# Nanobody substitutions against an HMA domain-containing protein

The target is an HMA domain-containing protein from Gammaproteobacteria.

Target sequence: MIEFNVENMTCGHCAGVVNKAIVQLQSDARVEVDLVAMKIKVFSGLTSDEIIEALEEAGYPASEVKATCFSPQNSFHN

Starting nanobody, numbered sequentially along the chain: DVQLVESGGGLVQPGGSLRLSCAASGFTFSDYMMGWFRQAPGKEREFIGAINGNGYLRFYAVSEKGRFTISRDNSKNTLYLQMNSLRPEDTAVYYCAAWDDDDDEPGPDAYWGQGTLVTVSS

Predicted complex (target, then binder):
């Protein structure tokens, strides 16, 4: 499972377009969309770069949510 | 005829869990988007989330709580909602709906169940 922040994904139609872009690469990929946070979780064998490229081609710039090292901005629960 | 029948509602204590079921008949279940909605007394109906026909796409409108999981079993023509860490604010009538798999929200031709009551109270 890889998690992504996805820009401009504010509606259910957006979730459908995002899903189609990923399924074109792997037809049994599973996708979970959080419309409030504008995040997706992708359960597949695809790499992060493959997924990001597919989303950008579909018009949805995306970035991977990585496990973060400690930073001052992330040291508080917020 | 199309029927959607919710079950699994009831009285549960705060912090508890319930799994709601929605049994479907009268249509090809795997061709439809299925979703869960709820309506508390005095409030507008609230969209919870949906799952597409093959179950590979799930999307949520209340995921900031992280407590609800939608699933479906196409061999049993049944939609599920797993609800964990329940709070009194989750008290509502819960409805399932079915609509065209190409649509991300129900239209005028959507099918609706009659609802199942969930009460979260100590």
């Amino acid at each position: 499972m890889i998690e992504f922040n996805v820009e401009n994904m504010t509606c259910g139609h957006c979730a459908g377009v995002v899903n189609k872009a990923i399924v074109q690469l792997q037809s049994d990929a599973r996708v979970e969309v959080d419309l409030v946070a504008m995040k997706i979780k992708v359960f597949s064998g695809l790499t992060s770069d493959e997924i990001i490229e597919a989303l950008e081609e579909a018009g949805y710039p995306a970035s991977e949510v990585k496990a973060t090292c400690f930073s001052p901005q992330n040291s508080f629960h917020n | 005829d199309v029927q959607l029948v919710e079950s699994g509602g009831g009285l549960v204590q705060p912090g508890g869990s319930l799994r709601l079921s929605c049994a479907a008949s009268g249509f090809t279940f795997s061709d439809y988007m299925m979703g869960w909605f709820r309506q508390a007394p005095g409030k507008e109906r609230e969209f919870i989330g949906a799952i597409n026909g093959n179950g590979y796409l799930r999307f949520y409108a209340v995921s900031e709580k992280g407590r609800f999981t939608i699933s479906r079993d196409n061999s049993k023509n049944t939609l599920y909602l797993q609800m964990n860490s329940l709070r009194p604010e989750d008290t509502a009538v819960y409805y399932c709906a079915a609509w065209d798999d190409d649509d991300d929200e129900p239209g005028p031709d959507a099918y609706w169940g009659q609802g199942t009551l969930v009460t979260v109270s100590s």

All structures and outcomes here are computed predictions, untested by experiment.

## Y56D, L57V and F59M

What do Y56D, L57V and F59M do in the binder's CDR2 loop? They are predicted to weaken binding greatly. Originally, Tyr56 rests against target Asp28 and Arg30, Leu57 against target Asn19 and Val31, and Phe59 against target Gly12, Ala15 and Val33. The candidate has no reliable placement, perhaps because it sheds too much nonpolar surface.

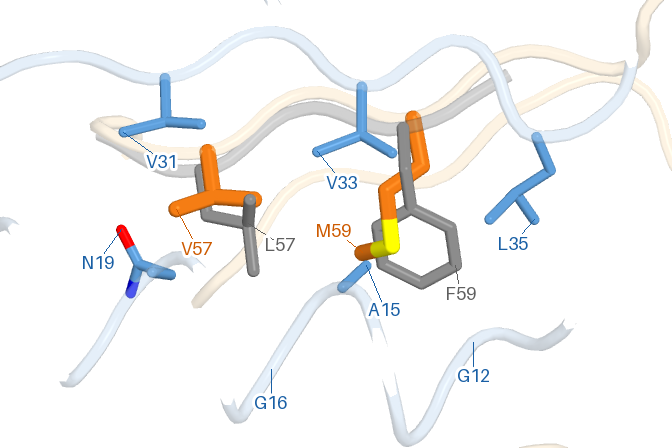
F59M and L57V overlaid on the earlier pose near target Ala15, Asn19 and Val33, with old side chains gray, new ones orange and target residues blue. Here and below, any dashes link polar atoms that lie close in one sampled model; some don't hold up in repeat predictions, and the text doesn't count them.

## G55E and L57I

How does the binder fare with G55E and L57I? It scores far below the start and cannot be placed confidently. Gly55 only grazes target Arg30. Glutamate could complement that charge but restricts the backbone, while isoleucine branches earlier than leucine and may fit target Val31 differently.

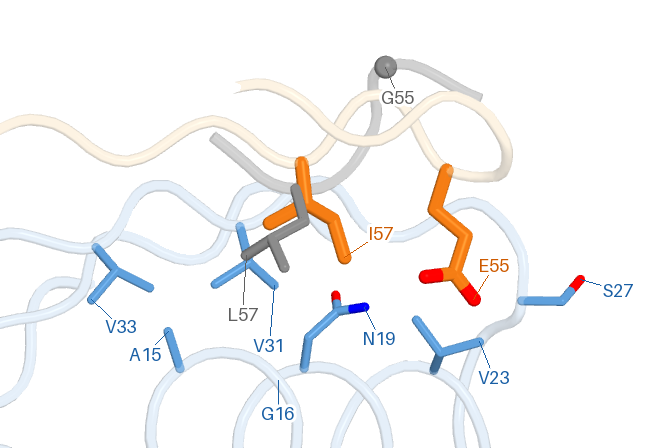
L57I and G55E overlaid on the earlier pose near target Asn19, Ser27 and Val31.

## F59D and D104S

What follows from pairing F59D with D104S in CDR3? Computed binding drops steeply, leaving no dependable pose. Binder Asp104 originally touches target Gly12 and hydrogen-bonds to the His13 backbone. Serine removes its charge, while aspartate at binder position 59 would bring charge into a nonpolar patch.

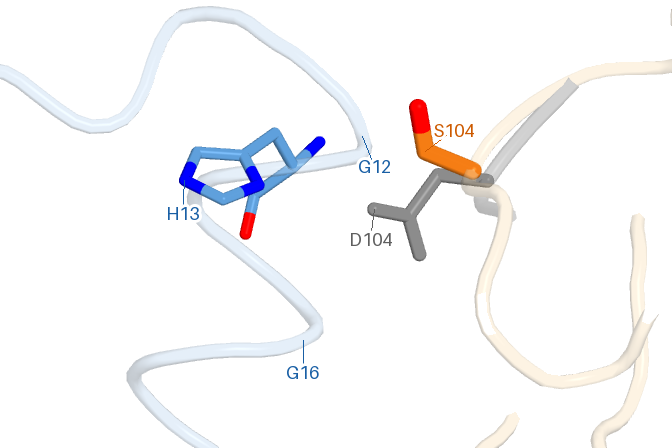
D104S overlaid on the earlier pose beside target Gly12, His13 and Gly16.

## Y56Q and F59I

Where do Y56Q and F59I leave the binder? It scores far above the start and becomes the running best. Gln56 trades ring packing for hydrogen bonds to the target backbone at Ser27 and Ala29. Ile59 keeps target Ala15 and reaches Leu35, nonpolar partners suited to its branched chain.

Elsewhere, binder Leu57 gains target Ala15, binder Asp102 forms a salt bridge with target Lys20, and binder Asp104 exchanges its bond to target His13 for a backbone bond with Gly12. Neither substitution can take sole credit.

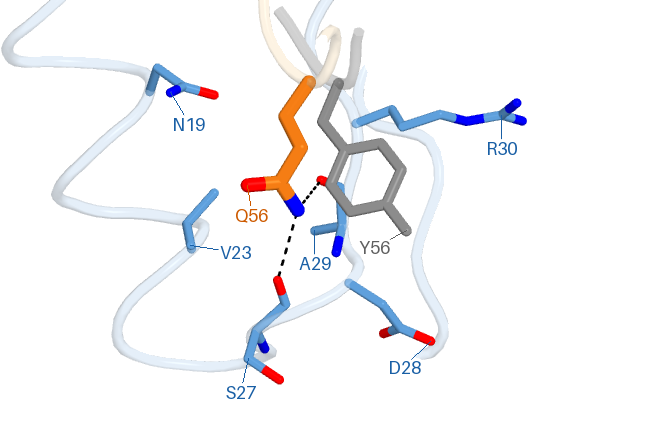
Y56Q beside target Ser27, Asp28, Ala29 and Arg30.

## N52H, L57F and D104E

What happens on adding N52H, L57F and D104E? Predicted binding weakens sharply. In the running best, binder Asp104 hydrogen-bonds to the target backbone at Cys14, Ala15 and Gly16, apparently capping the start of a helix. The longer Glu104 loses those bonds, and the salt bridge to target Lys20 disappears. Binder Phe57 touches more of the target, but Gln56 loses its side-chain bonds and His52 finds no lasting partner.

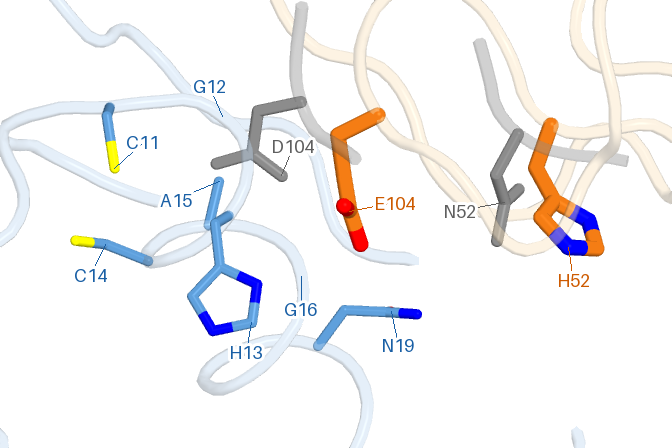
D104E and N52H near target Cys14, Ala15, Gly16 and Asn19.

## L57Y and D104W

How do the aromatic substitutions L57Y and D104W compare? They score far below the running best, with no trustworthy pose. Tryptophan cannot accept the hydrogen bonds that binder Asp104 does, and tyrosine may crowd target Asn19 and Val31, though neither cause is isolated.

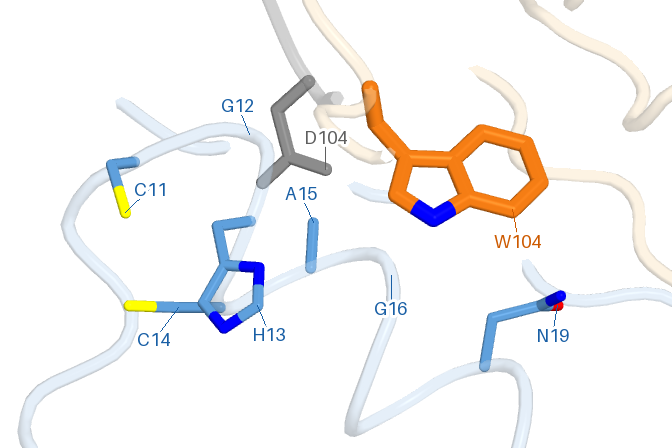
D104W beside target Gly12, His13 and Gly16.

## L57I, D103N and D104I

What comes of L57I, D103N and D104I? Computed binding falls a long way, and the binder's position becomes uncertain. Its Asp103 previously hydrogen-bonds to target His13, beside the Asp104 site. Removing both charges could loosen CDR3, but reshaping Leu57 may also contribute.

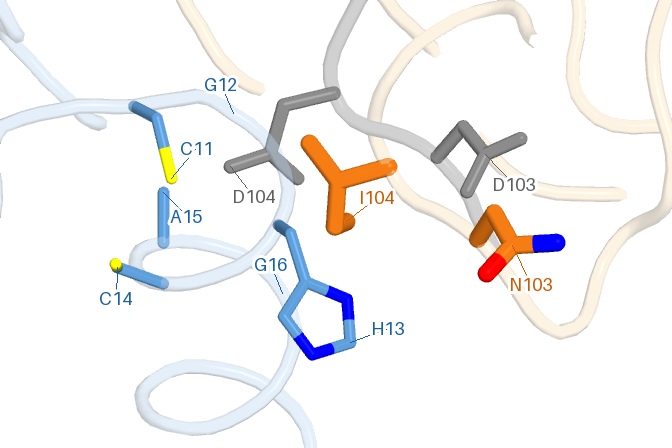
D104I and D103N near target Gly12, His13 and Cys14.

## N52H, R58K and D104I

Which way do N52H, R58K and D104I move predicted binding? It goes far down. Binder Lys58 keeps the backbone bonds to target Val31 and Val33, while His52 loses a faint contact with target Asn19. Binder Ile104 touches the helix without hydrogen-bonding to it, and the salt bridge to target Lys20 goes. These polar losses may contribute.

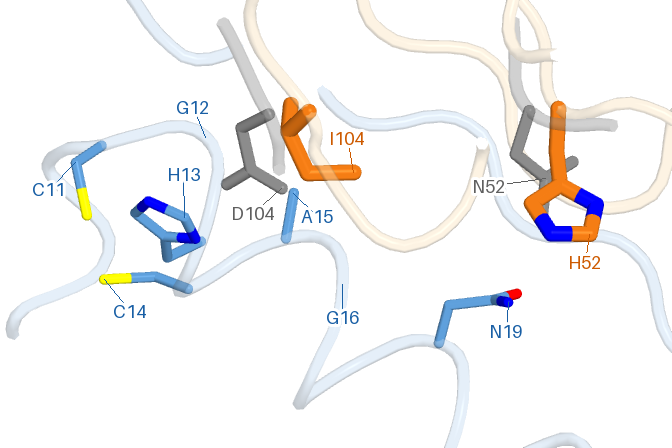
D104I and N52H near target His13, Gly16 and Asn19.

## Q56W, D103H and E105Q

What is the effect of Q56W, D103H and E105Q? The candidate scores below the running best. Binder Trp56 lies against target Asp28 and Arg30, giving up the bonds to Ser27 and Ala29. Binder His103 loses the bond to target His13, and position 105 still only brushes target Gly12. The new packing may not repay the lost bonds.

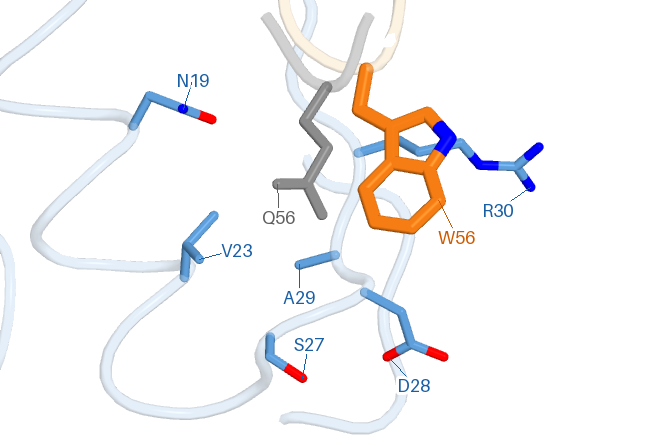
Q56W beside target Ser27, Asp28, Ala29 and Arg30.

## I59G, D102E and D104S

How does the binder respond to I59G, D102E and D104S? Modelled binding is much weaker, and no pose is convincing. Glycine leaves no side chain for target Ala15 and Leu35. The other substitutions alter the partners of target Lys20 and the helix backbone, so both binder loops may suffer.

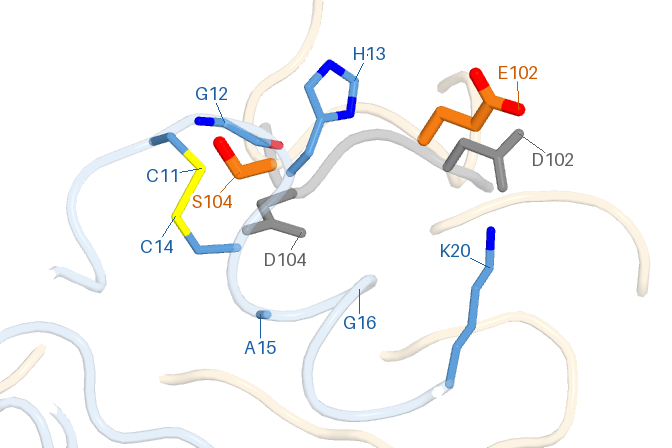
D104S and D102E overlaid on the earlier pose near target His13, Ala15 and Lys20.

## Q56I, L57I and D102S

What about Q56I, L57I and D102S? Together they score far below the running best and yield no reliable complex. Binder Ile56 cannot make glutamine's side-chain hydrogen bonds, and Ser102 has no charge to offer target Lys20. The share due to L57I is unresolved.

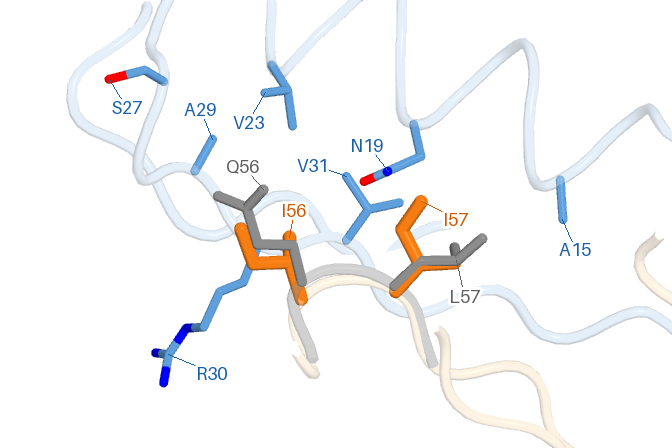
Q56I and L57I overlaid on the earlier pose near target Asn19, Ser27 and Val31.

## I59F, D104G and P108E

Do I59F, D104G and P108E change predicted binding? They weaken it greatly. Binder Phe59 meets target Val33 instead of Ala15 and Leu35, and binder Gly104 has no stable hold on the helix. Binder position 108 lacks steady contact before and after, so any effect there is probably indirect.

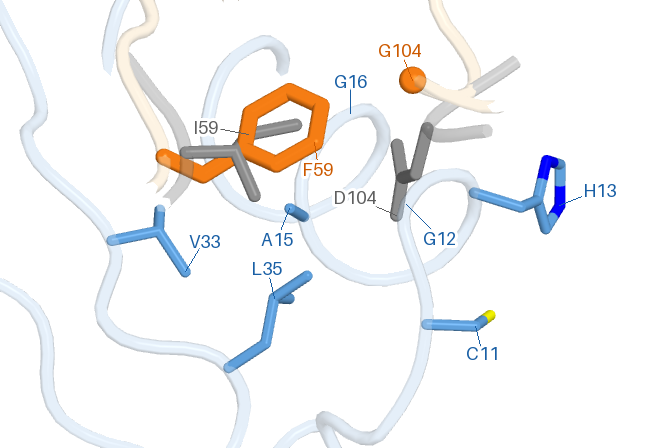
D104G and I59F near target Gly12, Ala15, Val33 and Leu35.

## N52Y, I59V and D104Y

Where does a candidate with N52Y, I59V and D104Y land? It scores far below the running best. Binder Val59 retains its nonpolar partners and adds target Val33, but Tyr52 has no steady contact. Binder Tyr104 replaces hydrogen bonding with packing, and Gln56 loses its bonds to target Ser27 and Ala29, suggesting a disturbed CDR2.

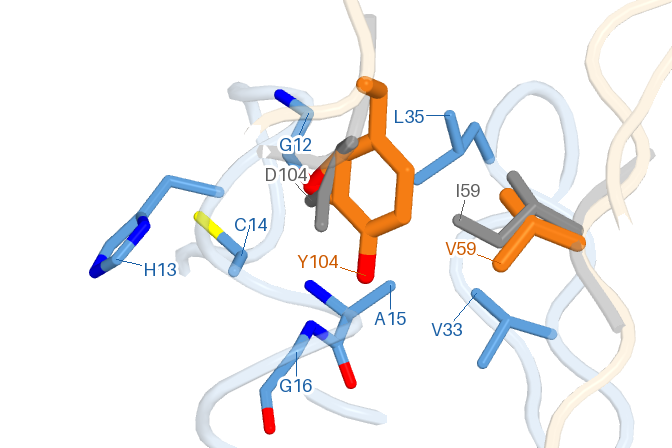
D104Y and I59V near target His13, Ala15, Val33 and Leu35.

## L57F, I59F and D104G

What results from L57F, I59F and D104G? Computed binding goes down sharply. Both phenylalanines lie against the target's helix and strand, but binder Gly104 only skims target Gly12 and His13. The bonds to target Ser27, Ala29 and Lys20 also vanish, and the rings apparently do not compensate here.

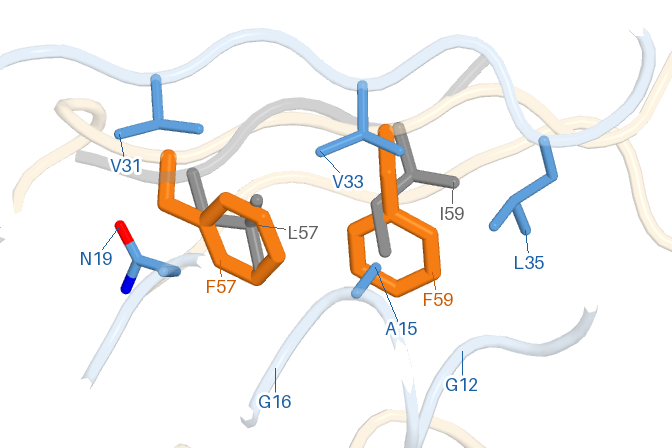
L57F and I59F near target Ala15, Asn19, Val31 and Val33.

## I59F and D104Y

How do I59F and D104Y perform as a pair? They score about level with the running best, which stays. Binder Phe59 covers target Gly12, Ala15 and Val33, while binder Tyr104 covers target Gly12, His13 and Gly16. Glycines leave a helix surface open to a flat ring, which may offset the lost helix bonds and salt bridge. The earlier Tyr104 candidate's drop therefore probably involves Tyr52 or Val59.

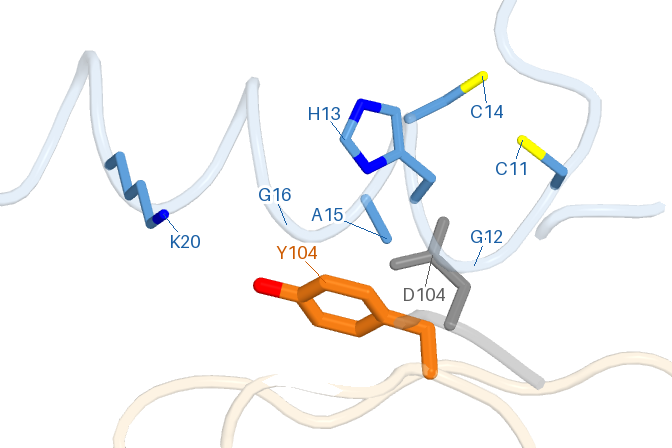
D104Y beside target Gly12, His13, Gly16 and Lys20.

## Q56H, D103E and D104Y

What do Q56H, D103E and D104Y bring? They are predicted to strengthen binding, and all are carried forward. Binder His56 rests against target Asp28 and Arg30 and hydrogen-bonds to Arg30, combining a ring with polar chemistry. Binder Tyr104 again covers the helix.

Meanwhile, binder Glu103 has no steady partner, Leu57 leaves target Ala15, and the salt bridge to target Lys20 is lost. His56 is a plausible contributor to the gain, but it is not tested alone.

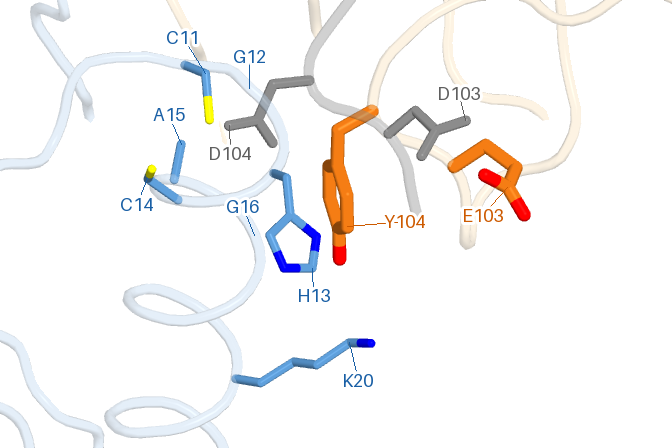
D104Y and D103E near target Gly12, His13, Gly16 and Lys20.

## L57F, I59F and Y104G

On this background, what do L57F, I59F and Y104G do? Computed binding is essentially unchanged, and the running best stays. Binder Phe57 adds target Ala15 and Gly16, Phe59 trades target Leu35 for Gly12 and Val33, and binder Gly104 hardly reaches the helix. The same residues fare far worse alongside binder Gln56 and Asp103, so His56, Glu103 or both seem to make them tolerable.

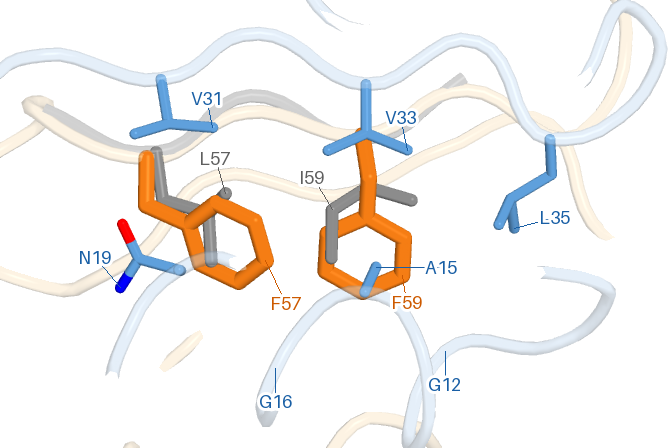
L57F and I59F near target Gly12, Ala15, Gly16 and Val33.

## G55Y and L57N

How do G55Y and L57N turn out? The candidate scores far below the running best and has no dependable placement. Binder Asn57 would offer a polar amide to nonpolar target Val31, while binder Tyr55 adds bulk where the loop may need glycine's flexibility.

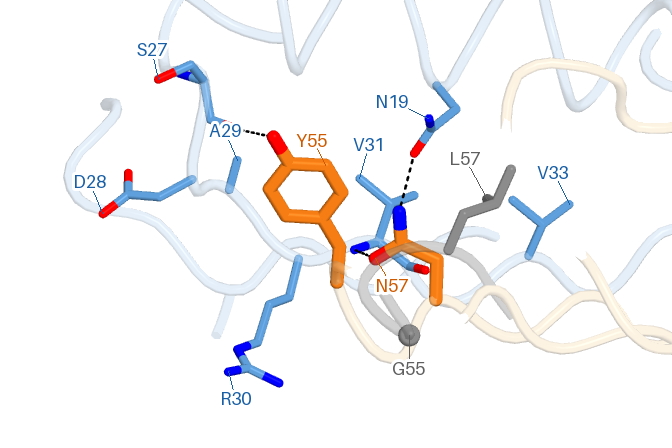
L57N and G55Y near target Asn19, Arg30 and Val31.

## The design with Y56H, F59I, D103E and D104Y

The overall best carries Y56H, F59I, D103E and D104Y. It scores far above the start, with a confidently predicted interface.

Final sequence: DVQLVESGGGLVQPGGSLRLSCAASGFTFSDYMMGWFRQAPGKEREFIGAINGNGHLRIYAVSEKGRFTISRDNSKNTLYLQMNSLRPEDTAVYYCAAWDDDEYEPGPDAYWGQGTLVTVSS

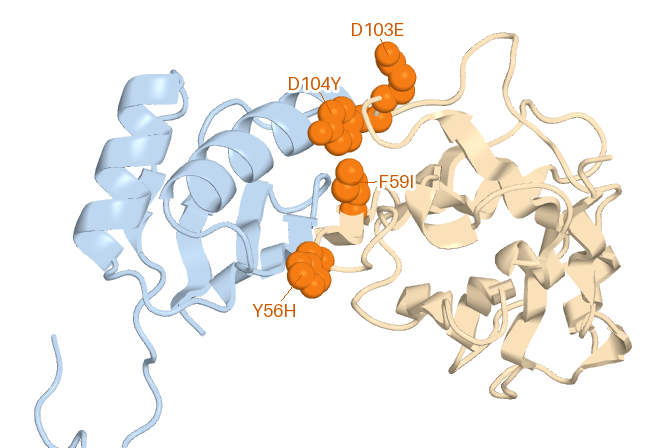
The whole final complex, with the target pale blue, the binder pale orange and side chains that differ from the start as orange spheres.

## What this target wants from a binder

The predictions favor backbone pairing of binder positions 56, 58 and 60 with target Val31, Val33 and Leu35. Around it, they favor a hydrogen-bonding side chain at binder position 56 and nonpolar ones at 57 and 59: histidine, leucine and isoleucine in the best design, with phenylalanine tolerated at 57 and 59 in some combinations. Framework Tyr60 and Ser63 add packing against target Glu32 and Val36.

At binder position 104, the models favor aspartate bonding to the target helix or tyrosine lying across it, while glycine's acceptability depends on the other residues. The salt bridge to target Lys20 appears dispensable.

The predictions disfavor candidates that replace binder Asn52 or Gly55, put valine, isoleucine or a polar group at 57, or put glycine or aspartate at 59. Because substitutions always come in groups here, each positional preference remains an inference.